# Nanobody designs against a Rhodosorus marinus fibrillin domain protein

The target is a plastid lipid-associated protein/fibrillin conserved domain-containing protein from Rhodosorus marinus.

Target sequence: MEGAFINPVWVTGLKDESSFVERSCRRVIMNASKAKRSSMLKEKVLVSLKGLEKGYGSVVVTDDQDDIIDDLVCDLEDENPEPSAEDSSFMVGRWKLLFTSSSLTRFQKGISGIHSLLPVGKSMDLEQVIEPEDFRSYLVEKVSYFGGALKGDALIDGRYKWLSSNRLSWMPDVLNLWFLRFQAESGWKALGAFRSLEVTYLDYELKIERGEVGQIYIWKRIE

Starting nanobody binder, numbered sequentially: QVQLQESGGGLVQAGGSLRLSCAASGRTDNLIWMGWFRQAPGKEREFVATVILPVSLLVYADFVKGRFTLSRDNAKNMVYLQMNSLKPEDTAVYYCGAVRLLISSGGLTGELYWGQGTQVTVSS

A model of the two together, with the target as the first chain:
């Protein structure tokens, strides 16, 4: 969907030119107002996610909660400070999935099926690592088995490419868990969603992506 | 497609020992793990011990506290649970379990198999 809600830039008269910020008061005020509104909306989104299972949770999210989250996300997307994710250094880093509306992934269904490898397997968390060089990116599916007696990080290695300034494609290659190695394929259910994701909001702390049918992925930077 | 046959259960006095055996047969070509769970009356089935076959990783439940030792025949799909210093609270049906790995267009899937269980009763 059109994620390019362009806020008008207003120009106001200000004092002297040695303090351009003051002479561009509307521009400075609008920039400051956008930063304040963006920060406020981001906090509202984060608060709306408290108590909900993030992406892999067992907690049922009601239709009303989904609607509230979607409305808050739409408002935040209008205040996106990074118009081109491709050109933003903020993309690089390690991200933890806080929330997804994807029916293939949510409620601890996981993304690769690796959680079903051993009994009482659960997909506990999903992380994404985007590296600065060679277009490398990998997913880390954190799994628990035997009621927590055994834990592991399944690393799904791959490469990404930009389809547009805000649309990212990721192609998986290999899944590693301990010394186990499996060929990963983009045709695997939940991995298929990562073939085309649009970055609709990006700042240093938070990244929001939408899949081809509008499903939401909310990521928080962890370092 | 995988059959699991347990043996070695029975009645034993507290402080005694038992050795459980489990043999896997049938379509065993992609077994990822074999191990033991137990279920006492009125309780949920709980993990006891397992080996992650390709990497020979042994995992034990905390309550085992070194009293039980899991071993396997490397060339055969058999696992053994040596249970020592048995206590009345160890009384349960002990189930052998195994998972066979499948890889399909839908991703990775583990097929879980259980044996019929063997009763272990520890009298005081």
């Amino acid at each position: 969907m059109e994620g390019a809600f362009i806020n008008p830039v207003w120009v106001t008269g200000l004092k002297d030119e040695s303090s351009f910020v003051e002479r561009s008061c509307r521009r400075v005020i609008m920039n400051a107002s956008k930063a304040k509104r963006s920060s406020m909306l981001k906090e509202k989104v984060l608060v709306s996610l408290k108590g909900l299972e993030k992406g892999y949770g067992s907690v049922v999210v009601t239709d009303d909660q989904d609607d509230i989250i979607d409305d808050l996300v739409c408002d935040l997307e209008d205040e996106n400070p990074e118009p081109s994710a491709e050109d933003s250094s903020f993309m690089v880093g390690r991200w933890k999935l806080l929330f997804t509306s994807s029916s293939l992934t949510r409620f601890q269904k996981g993304i690769s099926g690796i959680h079903s490898l051993l009994p009482v397997g659960k997909s506990m968390d999903l992380e994404q690592v985007i590296e600065p060089e060679d277009f490398r990116s990998y997913l880390v599916e954190k799994v628990s088995y035997f009621g927590g007696a055994l834990k592991g990080d399944a690393l799904i290695d791959g490469r990404y490419k930009w389809l547009s300034s805000n649309r990212l494609s990721w192609m998986p290659d290999v899944l590693n868990l301990w010394f186990l190695r499996f060929q990963a394929e983009s045709g695997w259910k939940a991995l298929g969603a990562f073939r085309s994701l649009e970055v609709t909001y990006l700042d240093y702390e938070l990244k929001i992506e939408r899949g081809e049918v509008g499903q939401i992925y909310i990521w928080k930077r962890i370092e | 497609q995988v059959q699991l046959q347990e043996s070695g259960g029975g009645l034993v006095q507290a402080g005694g020992s038992l050795r459980l055996s489990c043999a896997a047969s049938g379509r065993t070509d992609n077994l990822i793990w074999m191990g033991w769970f137990r279920q006492a009356p009125g309780k949920e089935r709980e993990f006891v011990a397992t080996v992650i076959l390709p990497v020979s990783l042994l995992v034990y439940a905390d309550f085992v506290k070194g009293r039980f030792t899991l071993s396997r025949d490397n060339a055969k799909n058999m696992v053994y649970l040596q249970m020592n210093s048995l206590k009345p609270e160890d009384t349960a049906v002990y189930y052998c379990g195994a998972v066979r790995l499948l890889i399909s267009s839908g991703g990775l899937t583990g097929e879980l198999y259980w044996g019929q269980g063997t009763q272990v009763t520890v009298s005081s």

Every structure and effect described here is computationally predicted, not measured.

## Design 1: S104I + G110E

Could you say whether S104I + G110E favours binding to the target?

Result: No, it is predicted to be very unfavourable. In the starting binder's CDR3, Ser104 grazes target Trp188 and Gly110 hydrogen-bonds through its backbone to target Ser116. The variant cannot be placed reliably. Glutamate may crowd the space around glycine, but either change could be responsible.

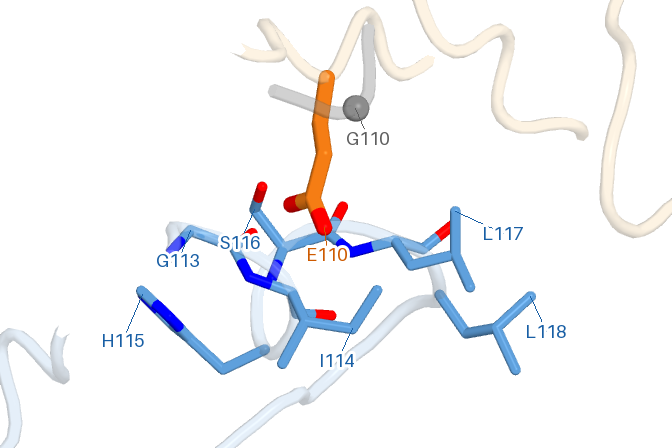
G110E, overlaid on the earlier pose near target Ile114, Ser116 and Leu117, with the old side chain gray, the new one orange and target residues blue. Only one of the repeated predictions is pictured each time, with dashes for its possible hydrogen bonds; the description keeps to bonds found in a majority of the models.

## Design 2: L101W + G110S

Does L101W + G110S compromise binding?

Result: Yes, predicted binding is compromised. In CDR3, Leu101 rests against target Leu117 and Phe182, whereas tryptophan keeps only Phe182 as the binder repositions. Ser110 still hydrogen-bonds to target Ser116. The bulky ring may suit this hydrophobic patch less well, though neither change is isolated.

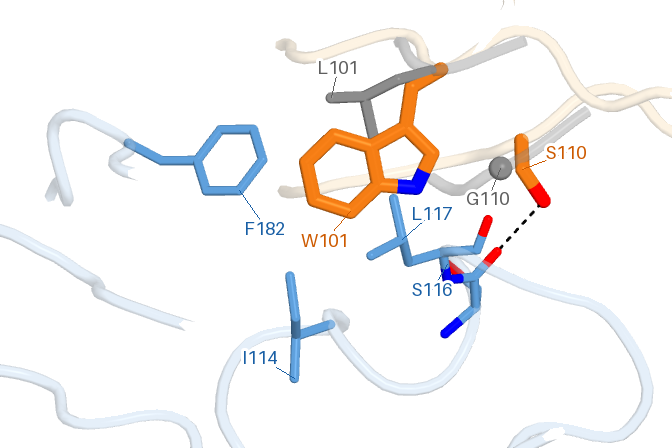
L101W + G110S near target Ser116, Leu117 and Phe182.

## Design 3: T50D + S104M

What consequence would you predict from T50D + S104M for target engagement?

Result: Probably weaker engagement. Thr50 in CDR2 lies against target Phe146, but aspartate only brushes target Leu150, and Met104 finds no lasting partner. The binder moves: its Trp33 and Phe37 leave target Pro119, and its Leu108 loses a backbone bond to target Ser112. A charge in such nonpolar surroundings may contribute.

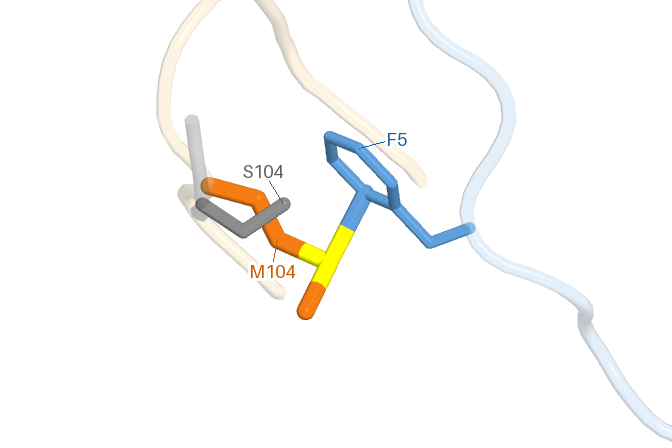
S104M near target Phe5, with the old binder overlaid on the new pose.

## Design 4: I32L + L108Y

Is I32L + L108Y favourable for binding?

Result: It is predicted to be neutral. Position 32 in CDR1 keeps target Leu117 and adds Phe179. In CDR3, Leu108 nestles among target Gly113, Ile114, Phe182 and Trp188. In an altered pose, tyrosine hydrogen-bonds to the target backbone at Ser112 and Ile114 and reaches Leu175 and Leu177, but leaves Trp188. Gains and losses may cancel, and the starting binder remains the best design so far.

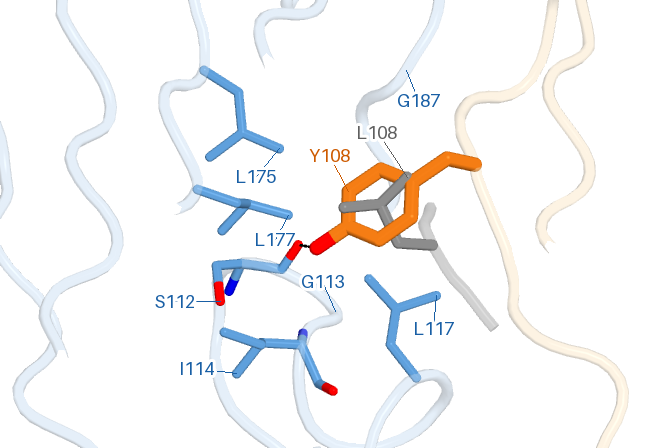
L108Y near target Ser112, Ile114, Leu175 and Leu177.

## Design 5: I103R

Does I103R compromise binding?

Result: Yes, binding is predicted to suffer. Ile103 in CDR3 skims target Trp188, while arginine skims target Phe182 and forms no salt bridge. The binder settles differently, and its Leu108 loses target Gly113 and Ile114. The new charge seems to gain nothing to offset that loss.

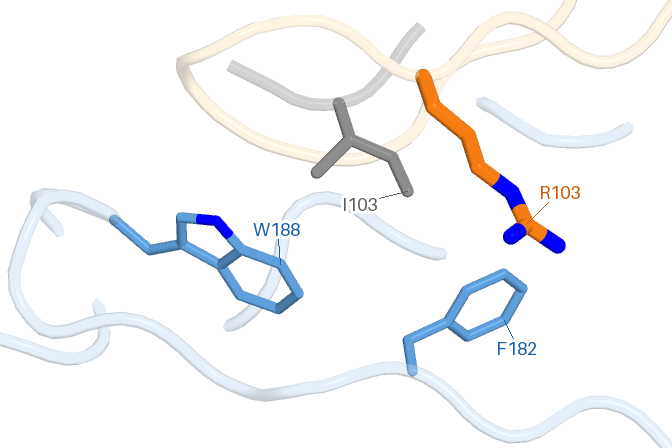
I103R near target Phe182 and Trp188.

## Design 6: V59L + I103R

What does V59L + I103R do to target engagement?

Result: Probably stronger engagement, making this the best design so far. Leu59 in CDR2 contacts target Leu150, as valine did. The binder reorients, and Arg103 now forms a salt bridge with target Glu185 and a hydrogen bond to the backbone of target Gln183. Since I103R alone was unfavourable, the longer leucine may support a pose in which arginine reaches these partners.

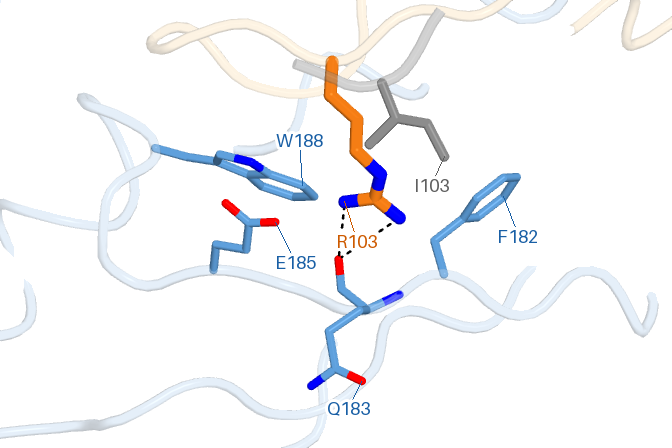
I103R near target Gln183 and Glu185.

## Design 7: L59F + T109I

Could you say whether L59F + T109I favours binding?

Result: Yes, it is predicted to be favourable and becomes the best design so far. Phe59 keeps target Leu150 and adds Trp178, plausibly because its broad ring spans both hydrophobic side chains. Position 109 in CDR3 only grazes target Ser116, before and after. The contacts point toward Phe59, but this pair cannot apportion the credit.

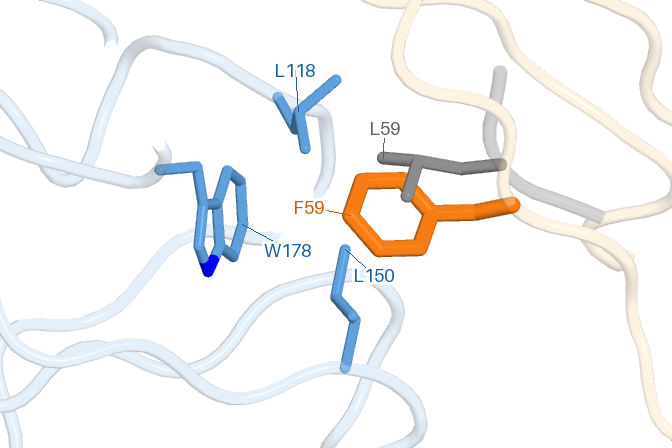
L59F near target Leu118, Leu150 and Trp178.

## Design 8: F59V

Does F59V compromise binding?

Result: Yes, predicted binding is severely compromised. Valine keeps target Leu150 but loses Trp178. Binder Ile52 picks up Trp178 while giving up target Leu180, and binder Ile32 and Leu112 lose target Phe182 and Pro119, respectively. Despite a few new contacts elsewhere, valine appears too short to replace the ring.

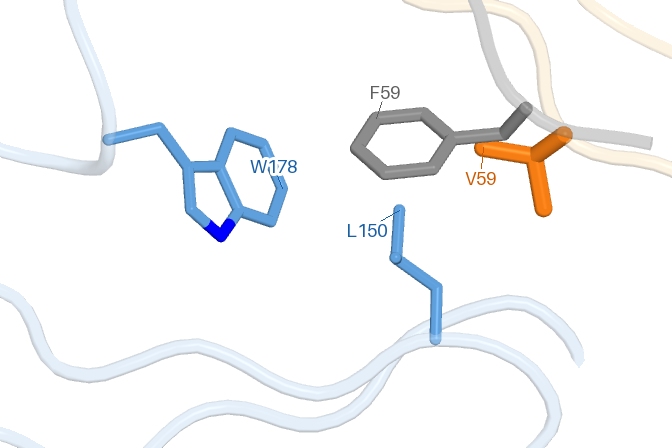
F59V near target Leu150 and Trp178.

## Design 9: P54F

What consequence would you predict from P54F for engagement?

Result: Probably weaker engagement. Pro54 in CDR2 sits against target Leu180, whereas phenylalanine makes no consistent contact. Binder Ile52 gains target Trp178, evidently without compensating. Proline's compact, rigid ring may hold the loop in a shape that suits this surface.

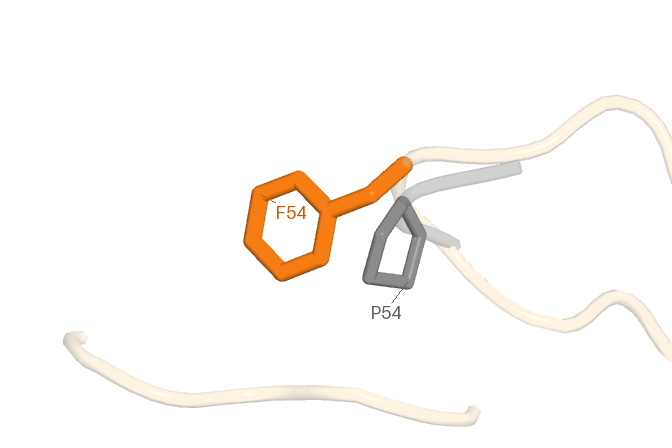
P54F, with the old binder overlaid on the new pose and no target residue close enough to draw.

## Design 10: G106D

Is G106D a favourable change for binding?

Result: Yes, it is predicted to be favourable and is carried forward as the best design so far. Gly106 in CDR3 only brushes target Trp188 and Lys189, while aspartate forms a salt bridge with Lys189. Binder Ser104 gains a backbone hydrogen bond to target Trp188, and framework Trp114 meets target Pro119. The paired charges probably help secure the loop.

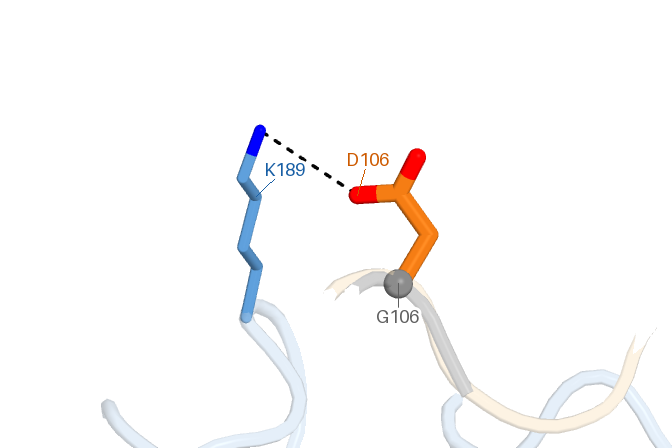
G106D beside target Lys189.

## Design 11: V55N + F59V

Does V55N + F59V compromise binding?

Result: Yes, predicted binding is weakened. Val55 in CDR2 touches target Phe179 and Leu180, but polar asparagine keeps only Phe179, and binder Pro54 also leaves Leu180. Val59 again loses target Trp178. Because F59V was harmful alone in an earlier background, the effect of V55N is uncertain.

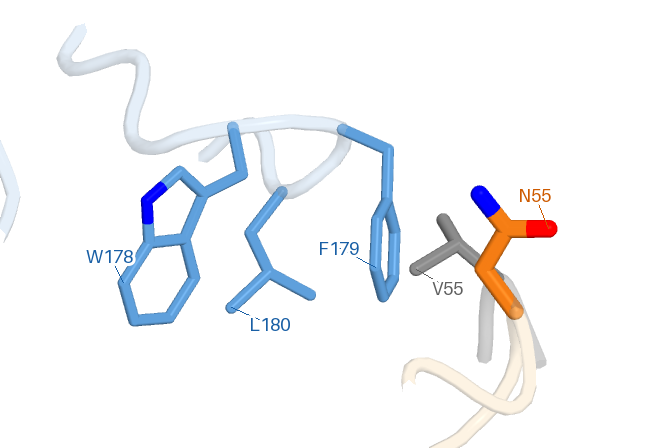
V55N near target Trp178, Phe179 and Leu180.

## Design 12: S104A + L108R

How would S104A + L108R affect target engagement?

Result: Probably much weaker engagement. Ala104 loses serine's backbone bond to target Trp188. Arg108 gives up leucine's hydrophobic contacts and its bond to target Ser112, resting against target Ser116 instead. The binder moves, and its Ile52, Pro54 and Val55 all leave target Leu180. A charge probably suits leucine's nonpolar pocket poorly, though S104A may contribute.

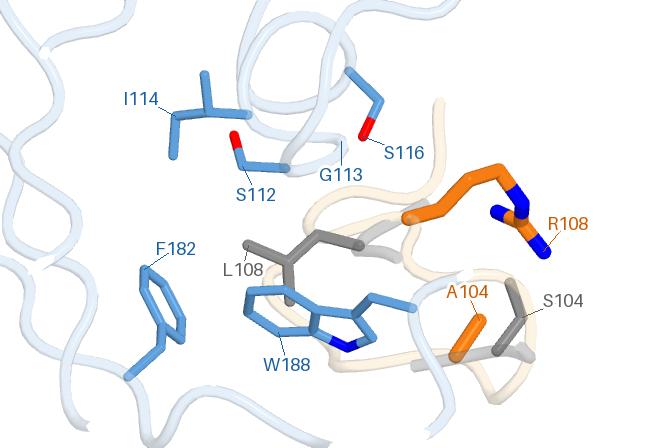
S104A + L108R near target Ile114, Ser116, Phe182 and Trp188.

## Design 13: V99T + R103I

Could you say whether V99T + R103I favours binding?

Result: It is predicted to be neither favourable nor harmful, and is not kept. Position 99 in CDR3 skims target Ser116 and Leu117 either way. Ile103 gives up arginine's bonds to target Gln183 and Glu185. In a rearranged complex, it instead touches target Pro8, Trp10 and Trp188 and pairs its backbone with target Val9 and Val11. These mostly N-terminal contacts may replace what is lost.

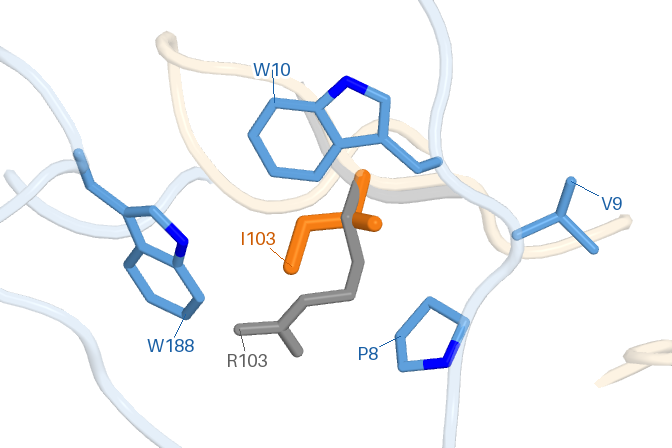
R103I near target Pro8, Val9, Trp10 and Trp188, with the old binder overlaid on the new pose.

## Design 14: T50V + L108F

Does T50V + L108F compromise binding?

Result: Yes, predicted binding is badly compromised. Beforehand, Thr50 lightly touches target Leu118 and Phe146, and Leu108 occupies the pocket by target Ile114, Phe182 and Trp188. The variant has no dependable modelled position, so contacts cannot explain the loss. Tyrosine at 108 was tolerated alongside I32L, so ring size alone is a doubtful cause.

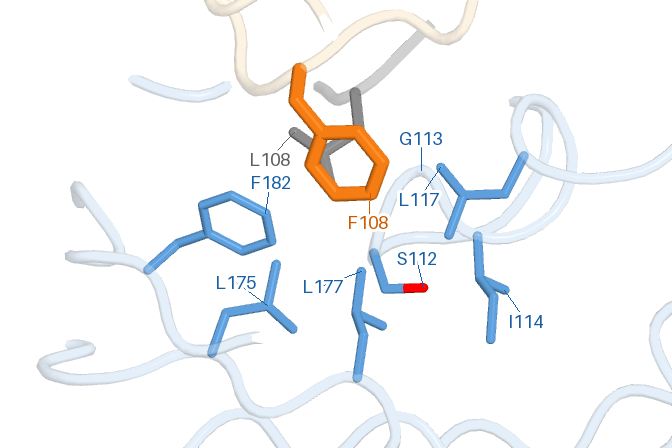
L108F near target Ile114, Leu117 and Phe182.

## Design 15: F59V

What would you predict for engagement when F59V is made with Asp106 present?

Result: Probably weaker engagement. Valine again keeps target Leu150 and loses Trp178, which binder Ile52 picks up. Binder Leu112 and Trp114 both leave target Pro119. The penalty is smaller than in Design 8, but the salt bridge does not appear to make the aromatic ring dispensable.

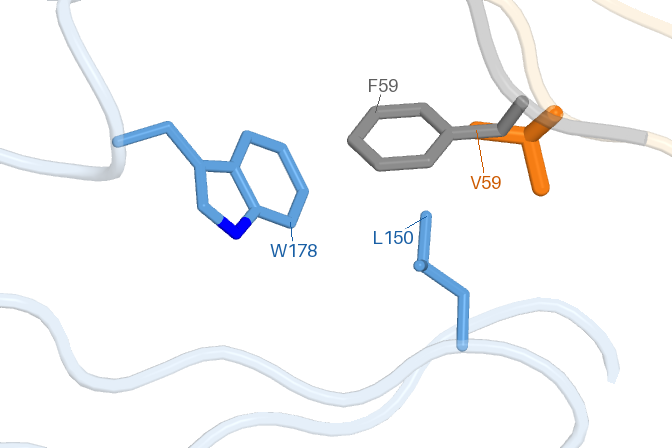
F59V beside target Leu150 and Trp178.

## What the predictions favor

The best overall is Design 10, which carries V59F + I103R + G106D + T109I. It has a confidently modelled interface and is predicted to bind far better than the starting nanobody.

Final sequence: QVQLQESGGGLVQAGGSLRLSCAASGRTDNLIWMGWFRQAPGKEREFVATVILPVSLLFYADFVKGRFTLSRDNAKNMVYLQMNSLKPEDTAVYYCGAVRLLRSSDGLIGELYWGQGTQVTVSS

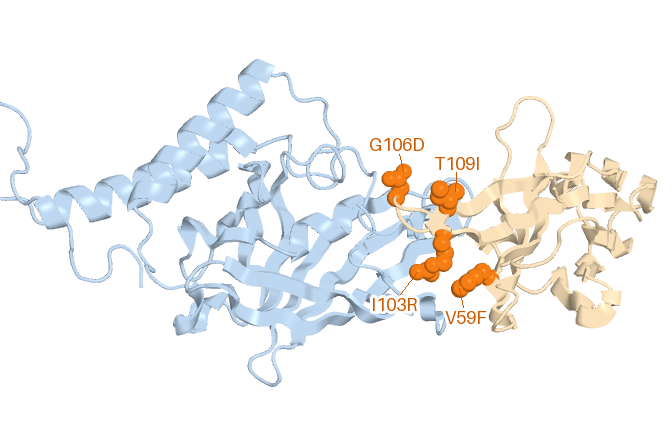
The whole final complex, with the target pale blue, the binder pale orange and side chains that differ from the start as orange spheres.

The predictions favor a broad hydrophobic interface. In CDR2, that means an aromatic ring at 59 spanning target Leu150 and Trp178, with compact, nonpolar Ile52, Pro54 and Val55 around target Leu180. Binder Trp33, Phe37 and Phe47 cover the patch formed by target Leu118, Pro119 and Phe146, although they were never varied. In CDR3, Leu101 and Leu108 meet target Phe182, while Ser104, Leu108 and Gly110 supply backbone hydrogen bonds.

Charges are favored where they find a partner. Binder Asp106 pairs with target Lys189, the clearest gain from a single change. Binder Arg103 pairs with target Glu185, but its value depends on the surrounding sequence and pose.

The predictions most clearly disfavor valine in place of Phe59 and phenylalanine in place of Pro54. Charges at 50 or 108, tryptophan at 101, and replacements of Ser104 or Gly110 also warrant caution, though each was tried only alongside another change.